A valine in a loop of the bacterial small ribosomal subunit protein bS6 was the most distinctive residue of the target site, with several hydrophobic side chains of the starting nanobody gathered around it. All structures and binding outcomes described here were predicted by computation, and none was measured in an experiment.

Target sequence: MFPKNYETVFILTPVLSDAQMKDAVDKFRKVLTDNGAELIHEESMGLRKLAYTIQHKNTGYYQLFEFKAPGTIVEKLNTEYLRDERVIRHLTTALDKHAVEYNERKRKGLVGKKKQQTENAGEAK

Starting nanobody, numbered sequentially along the chain: EVQLVESGGGLVQPGGSLTLSCAASGFAVSRSIMAWYRQAPGKKRELVAGIFSGGITTYDDSVKGRFTISRDNAKNSVYLQMNSLRAEDTAVYYCARFPIKDDDDDTDVWGQGTLVTVSS

Predicted complex (target, then binder):
Amino acid sequence: MFPKNYETVFILTPVLSDAQMKDAVDKFRKVLTDNGAELIHEESMGLRKLAYTIQHKNTGYYQLFEFKAPGTIVEKLNTEYLRDERVIRHLTTALDKHAVEYNERKRKGLVGKKKQQTENAGEAK
Amino acid sequence: EVQLVESGGGLVQPGGSLTLSCAASGFAVSRSIMAWYRQAPGKKRELVAGIFSGGITTYDDSVKGRFTISRDNAKNSVYLQMNSLRAEDTAVYYCARFPIKDDDDDTDVWGQGTLVTVSS
């Protein structure tokens, strides 16, 4: 039983009120935390037509969780996604240590910034 | 050639009732998430009511108890019964279809809209 790092992204149908949207996000957060996952990061991207420019076909509310857990929790999560009509799409991906490190640097603003990259590179020493 | 055609909009007095219809073609409403949205002048388009493929419904808090979404799978149509209408319900009402999971890479589809004016 070796915990791994995961990233899960799911898209909720836009046919939800703001309160129902929050309720759905809270449900899946609770699935993770009630089953012993260590929640590392969450990010709500709001109503978007492909926040990551992946598909023009899915208008919806995009939510990301990054967590550490045994793989059995991923099975429970996928089952709950499939049972929930509010979830249009989902993808859960295991993260290796390079992806985890990249995600940490991205959250700290160390990726893709012009002027701060220059100053941060000088300070990281 | 997926199409949604709304009808039933018009002028109505406060406290009145109106039924909006949405005829769908090119897909089955029973296998889709169907919704009514509205847009008042100068405001963003907002959800009014939705009906899920399994028949579960949802409503914006501002219309709960006054509006009812329903669907007739045999006529491939969706309806919005609007009761106890108020001036703030004045808007263009849109019928929309959203894909469910396991669909192809379909996008949302919108009708042209039907105007509802609530005025004394």

That valine, target V15, was surrounded by binder I33 and A35 in CDR1, L47 in the framework, F52 and T58 in CDR2, and F98 in CDR3. Binder K101, also in CDR3, lay against target L82 and I88 and hydrogen-bonded to the backbone of target D84 and V87. Binder S53, T58 and D108 formed hydrogen bonds with target E85, Q20 and T59, respectively.

A35L caused a large predicted loss relative to the starting design. The alanine had rested against target V15, whereas the leucine variant could not be placed reliably on the target. A methyl group probably left room for the valine that the longer side chain took away.

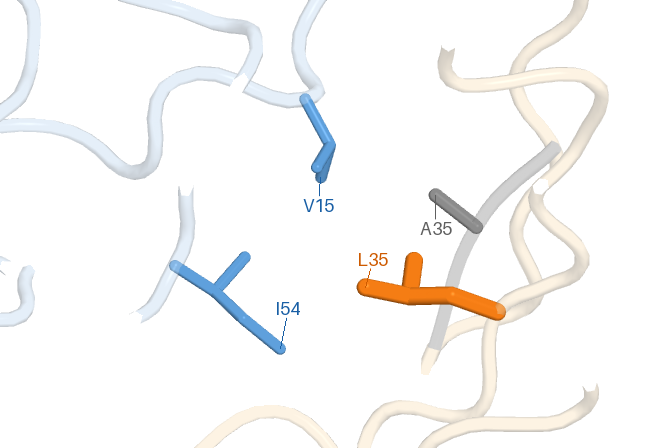
A35L near target V15 and I54, with the old side chain in gray, the new one in orange and target residues in blue. Here and below, any dashes link polar atoms that lie close in one sampled model; the text follows the consensus of the predictions, so the two can differ.

With T58N+I100L, computed binding went down. Binder T58 had touched target V15 and hydrogen-bonded to Q20, while I100 in CDR3 had no consistent partner. The variant gave no dependable complex, and this comparison alone could not assign the loss to either mutation.

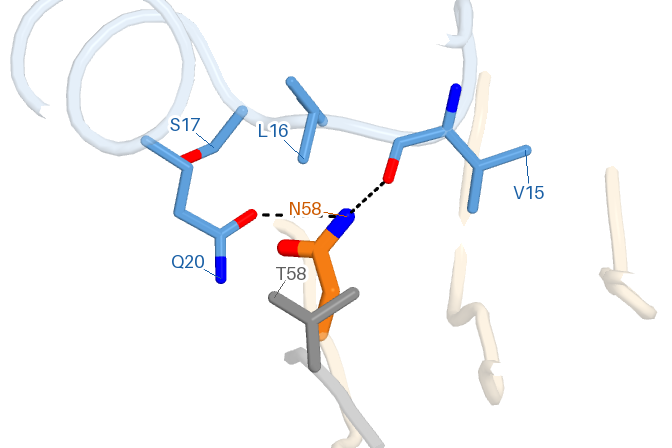
T58N, one mutation of the pair, with target V15, L16, S17 and Q20.

T58N alone left predicted binding about unchanged and was not retained. Asparagine preserved the hydrogen bond to target Q20 and traded packing against V15 for a hydrogen bond to its backbone. This suggested that the preceding loss came from I100L, either by itself or in combination.

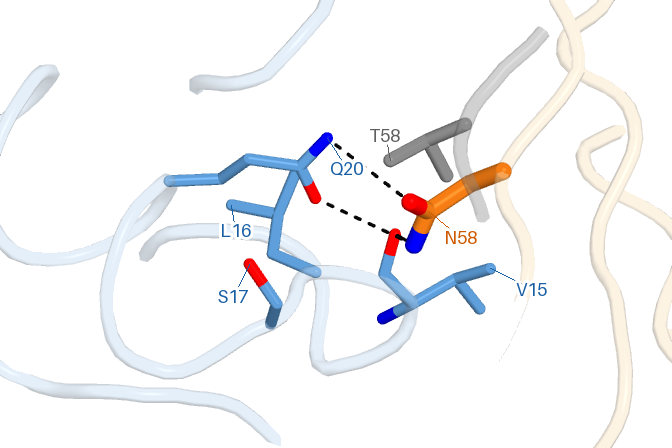
T58N beside target V15, L16, S17 and Q20.

D106L improved predicted binding and became the working design. The CDR3 aspartate had only grazed target K57 and N58, but leucine settled against target R89, plausibly using the nonpolar stem of the arginine. The backbone of binder K101 and D103 also gained hydrogen bonds to R89, although binder S53 lost its bond to target E85. Closer seating of CDR3 along this target strand may have accounted for the gain.

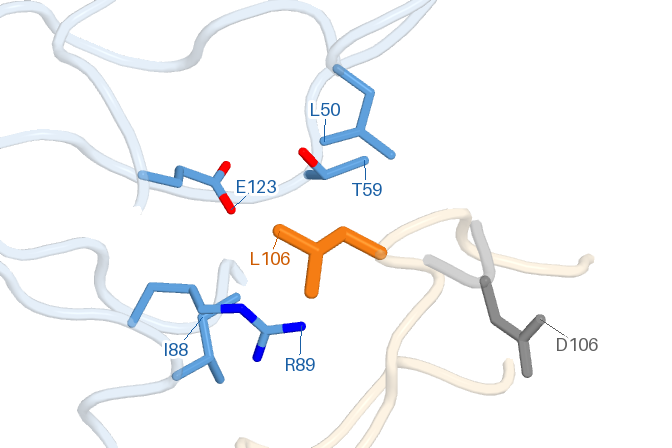
D106L with target L50, T59, I88 and R89, the old binder superimposed on the new pose.

I100T ranked higher still and was carried forward. Both side chains made only marginal contact with target I88 and R89, so the contacts did not explain the improvement. Threonine is smaller and more polar than isoleucine while still beta-branched, which may have suited the loop.

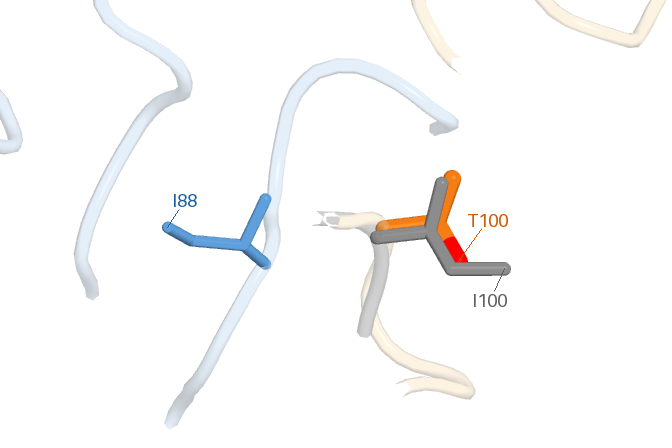
I100T next to target I88.

F98V reduced predicted binding. Valine still met target P14 and V15, but probably covered them less fully than the broad aromatic ring. Elsewhere, binder I33 shifted from target T13 to E85, and a backbone hydrogen bond to E85 passed from binder G54 to S53.

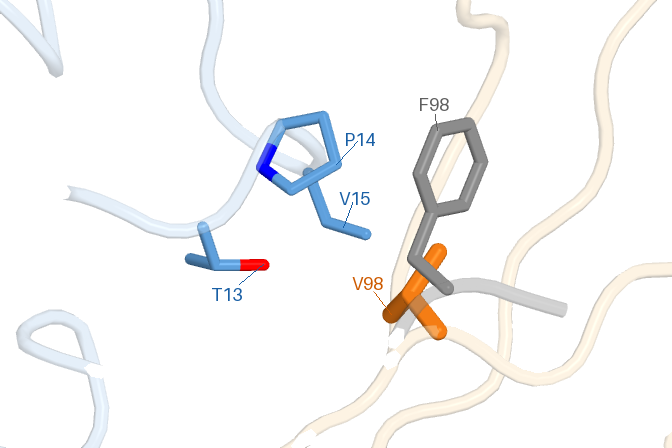
F98V with target T13, P14 and V15.

D108I brought a predicted gain and joined the working design. By this stage the CDR3 aspartate no longer held a steady contact with the target, and isoleucine made none either. The benefit may have been indirect, since binder F52 regained contact with target V15 and the backbone of binder S53 bonded to target E85.

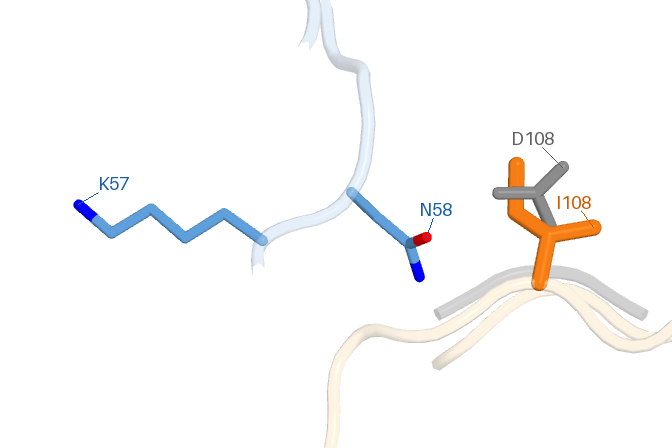
D108I near target K57 and N58.

F52I ranked about level with the working design, which kept its phenylalanine. The ring had spanned target T13, V15, L16, E85 and R86, whereas isoleucine merely brushed V15, E85 and R86, and the backbone bond from binder S53 to E85 disappeared. The contacts gave no clear reason why so much packing could be spared.

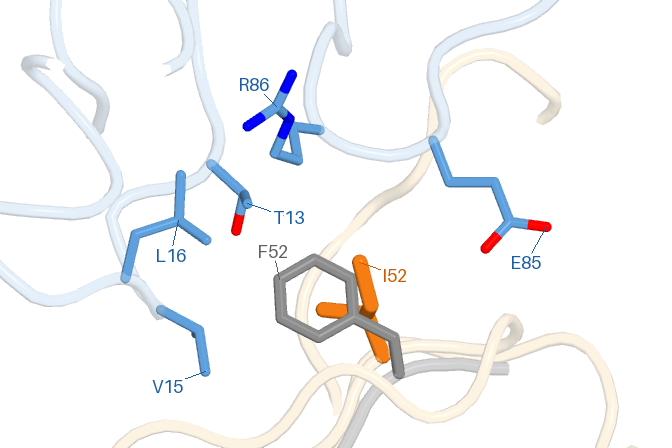
F52I among target T13, V15, L16, E85 and R86.

Computed binding fell sharply with S53N+T100L. Binder S53 had bonded to target E85 through both side chain and backbone, and T100 had sat at the edge of target I88 and R89. No reliable complex emerged for the variant. Leucine at position 100 again accompanied a loss, but its effect could not be separated from that of the asparagine.

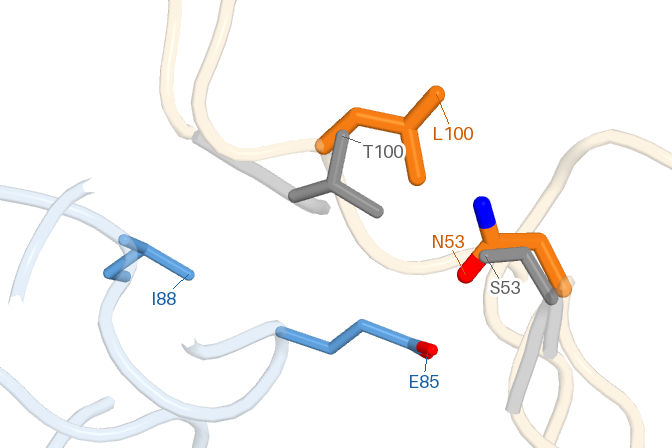
S53N+T100L with target E85 and I88.

P99W made the nanobody far less likely to bind, by the model. The CDR3 proline had scarcely reached target I88, while tryptophan pressed against target P14, T59 and I88. However, binder L106 came away from target R89. Replacing a rigid proline with a bulky side chain may have distorted the loop at a cost that outweighed the added contact.

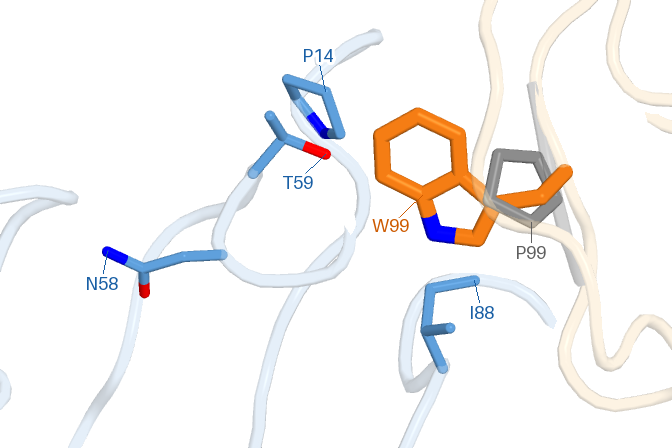
P99W with target P14, N58, T59 and I88.

K101F ranked lower than the working design. Phenylalanine kept the packing on target L82 and I88 and the backbone bond to R89, and binder L106 picked up target L50. The hydrogen bonds to the backbone of target D84 and V87 were lost, which was the likely cause: lysine ends in an amino group that can donate to backbone carbonyls, and a phenyl ring has no equivalent.

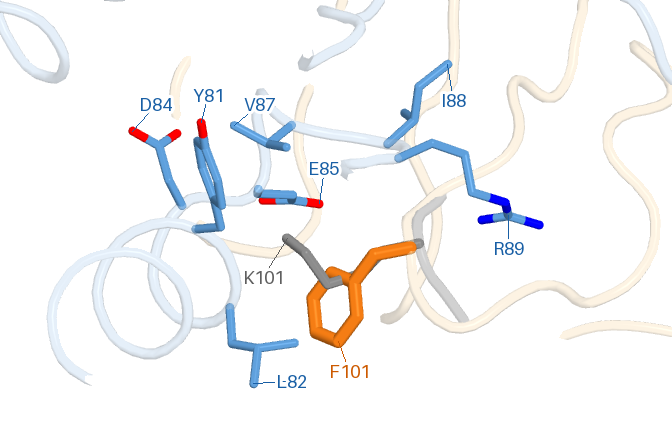
K101F with target L82, D84, V87, I88 and R89.

K101Y+D103Q also produced a predicted loss. Tyrosine retained the same contacts as phenylalanine, and its hydroxyl did not restore the bonds to target D84 and V87. Glutamine kept the backbone bond from position 103 to target R89, and binder I33 gained contact with target E85. Removal of the lysine was the simplest explanation, although D103Q was not tested alone.

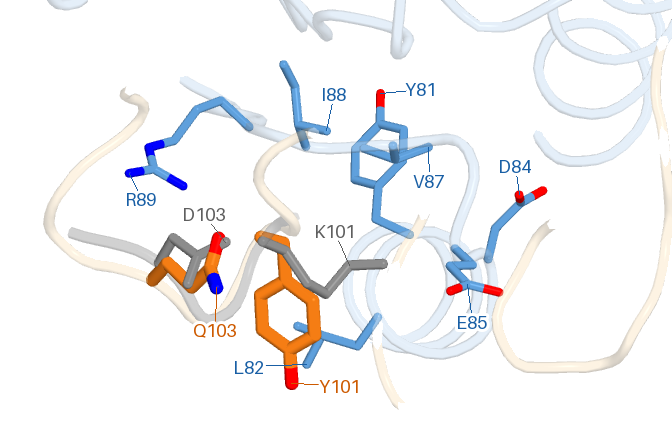
K101Y+D103Q with target L82, D84, V87, I88 and R89.

I108L greatly reduced predicted binding. Isoleucine had no lasting target contact, leucine only skimmed target I54, and binder F52 lost its packing on target V15. Because the two side chains are isomers, hydrophobicity alone could not account for the difference. The position of the branch may have influenced the shape of CDR3.

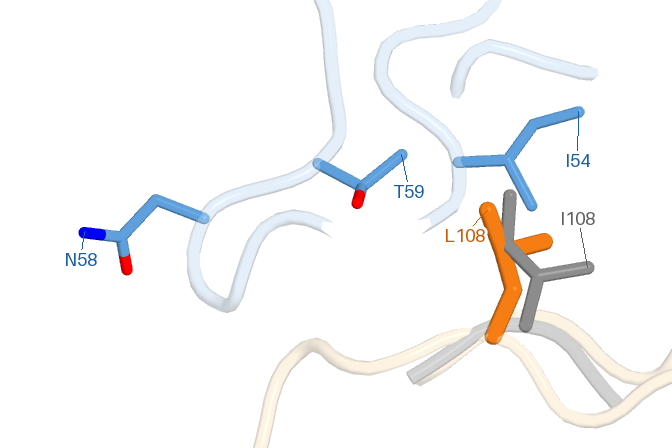
I108L near target I54, N58 and T59.

A large predicted loss followed T100Y. Threonine had lightly touched target I88 and R89, and tyrosine made similarly faint contact with E85 and R89. The neighbouring binder K101 gained a hydrogen bond to the backbone of target Y81 but lost its own backbone bond to R89. Bulk at position 100 may have displaced the loop, consistent with the advantage of threonine over isoleucine and the losses in both leucine-containing pairs.

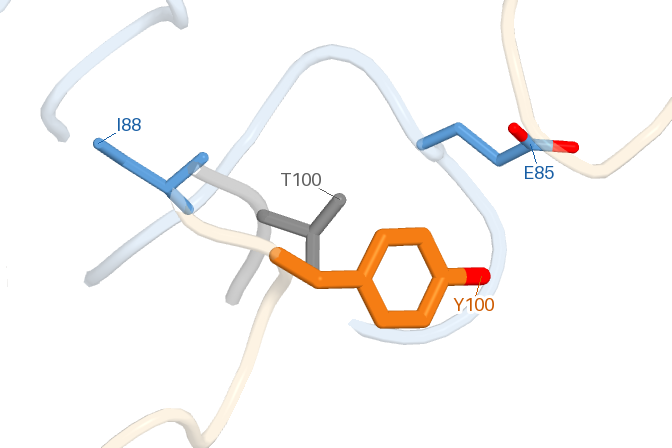
T100Y with target E85 and I88.

Computed binding went down with I108Y. Unlike isoleucine, tyrosine engaged the target directly, lying against N58 and T59 and hydrogen-bonding to both the side chain and backbone of T59. These added contacts did not explain the loss, which again suggested that position 108 acted through loop conformation.

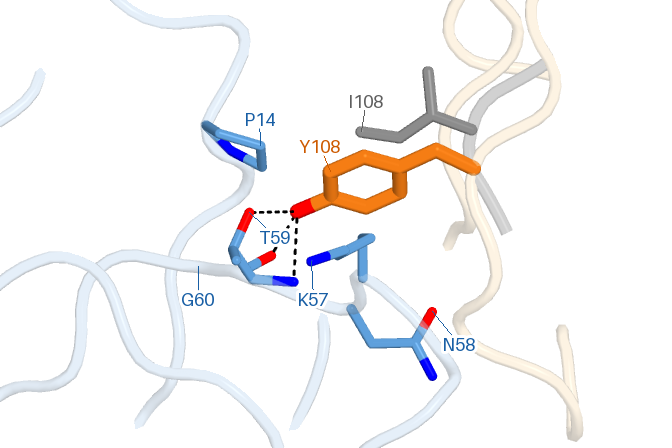
I108Y with target P14, K57, N58, T59 and G60.

The F52V+L106I variant ranked lower. Of the target surface covered by F52, valine retained only E85. Binder L106 had by now packed on target N58 and R89, whereas isoleucine hardly reached T59 and R89. Backbone bonds from binder S53 to target E85 and from binder K101 to target R89 also disappeared. Both positions lost packing, so neither mutation could be singled out.

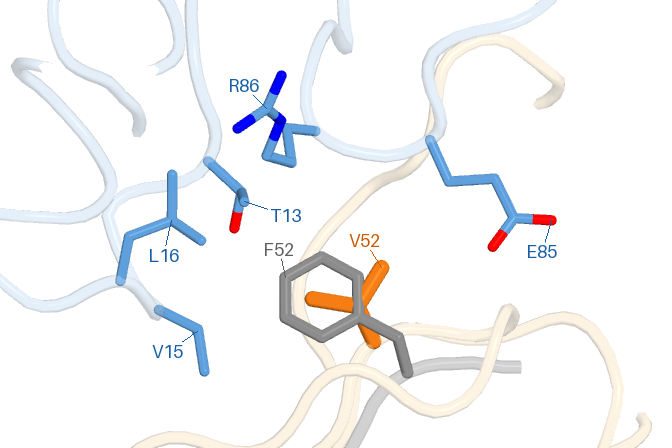
F52V, one mutation of the pair, with target T13, V15, L16, E85 and R86.

Predicted binding was essentially unchanged by T57Q, which was not carried forward. Both residues at this CDR2 position bonded to target Q20 through their backbone, an interaction that should depend little on the side chain.

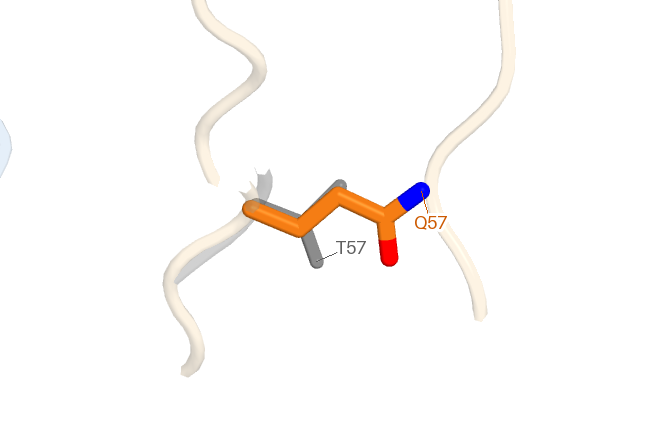
T57Q, with no target residue close enough to be drawn.

S53P+T57I improved predicted binding and became the working design. Proline gave up the serine's hydrogen bonds to target E85 and kept only slight contact, while isoleucine preserved the backbone bond to target Q20. Nearby, binder I56 gained packing on target R86. Binder T58 came to rest against target S17 and exchanged a hydrogen bond to the S17 backbone for one to the V15 backbone. CDR2 may have adopted a better-fitting shape, but the contributions of the two mutations were not separated.

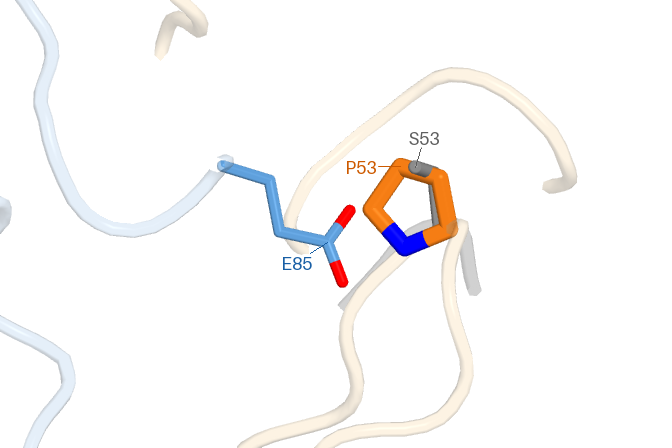
S53P, one mutation of the pair, beside target E85.

The best design overall carried S53P+T57I+I100T+D106L+D108I. It ranked far higher than the starting nanobody, and its interface was predicted with confidence.

Final sequence: EVQLVESGGGLVQPGGSLTLSCAASGFAVSRSIMAWYRQAPGKKRELVAGIFPGGIITYDDSVKGRFTISRDNAKNSVYLQMNSLRAEDTAVYYCARFPTKDDDDLTIVWGQGTLVTVSS

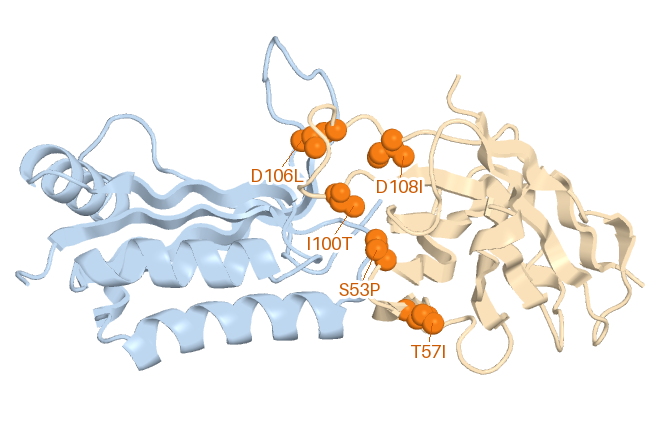
The whole final complex, with the target in pale blue, the binder in pale orange and side chains that differ from the start as orange spheres.

Taken together, the predictions favored a binder that enclosed target V15 with hydrophobic side chains at positions 33, 35, 47, 52 and 98. Within that group, they preferred a small alanine at 35 and an aromatic ring at 98, while 52 accepted isoleucine as well as phenylalanine. Along the target segment from L82 to R89, they favored lysine at binder position 101, which combined nonpolar packing with hydrogen bonds to the target backbone, and leucine at 106 against R89. In CDR2, either threonine or asparagine at 58 supplied a hydrogen bond to target Q20, and proline at 53 with isoleucine at 57 was favored as a pair.

Binder positions with little direct contact also mattered, with proline preferred at 99, threonine at 100 and isoleucine at 108. The predictions argued against added bulk at 35, 99 or 100, valine at 98, an aromatic replacement for K101, and leucine or tyrosine at 108, even where the new side chain touched more of the target.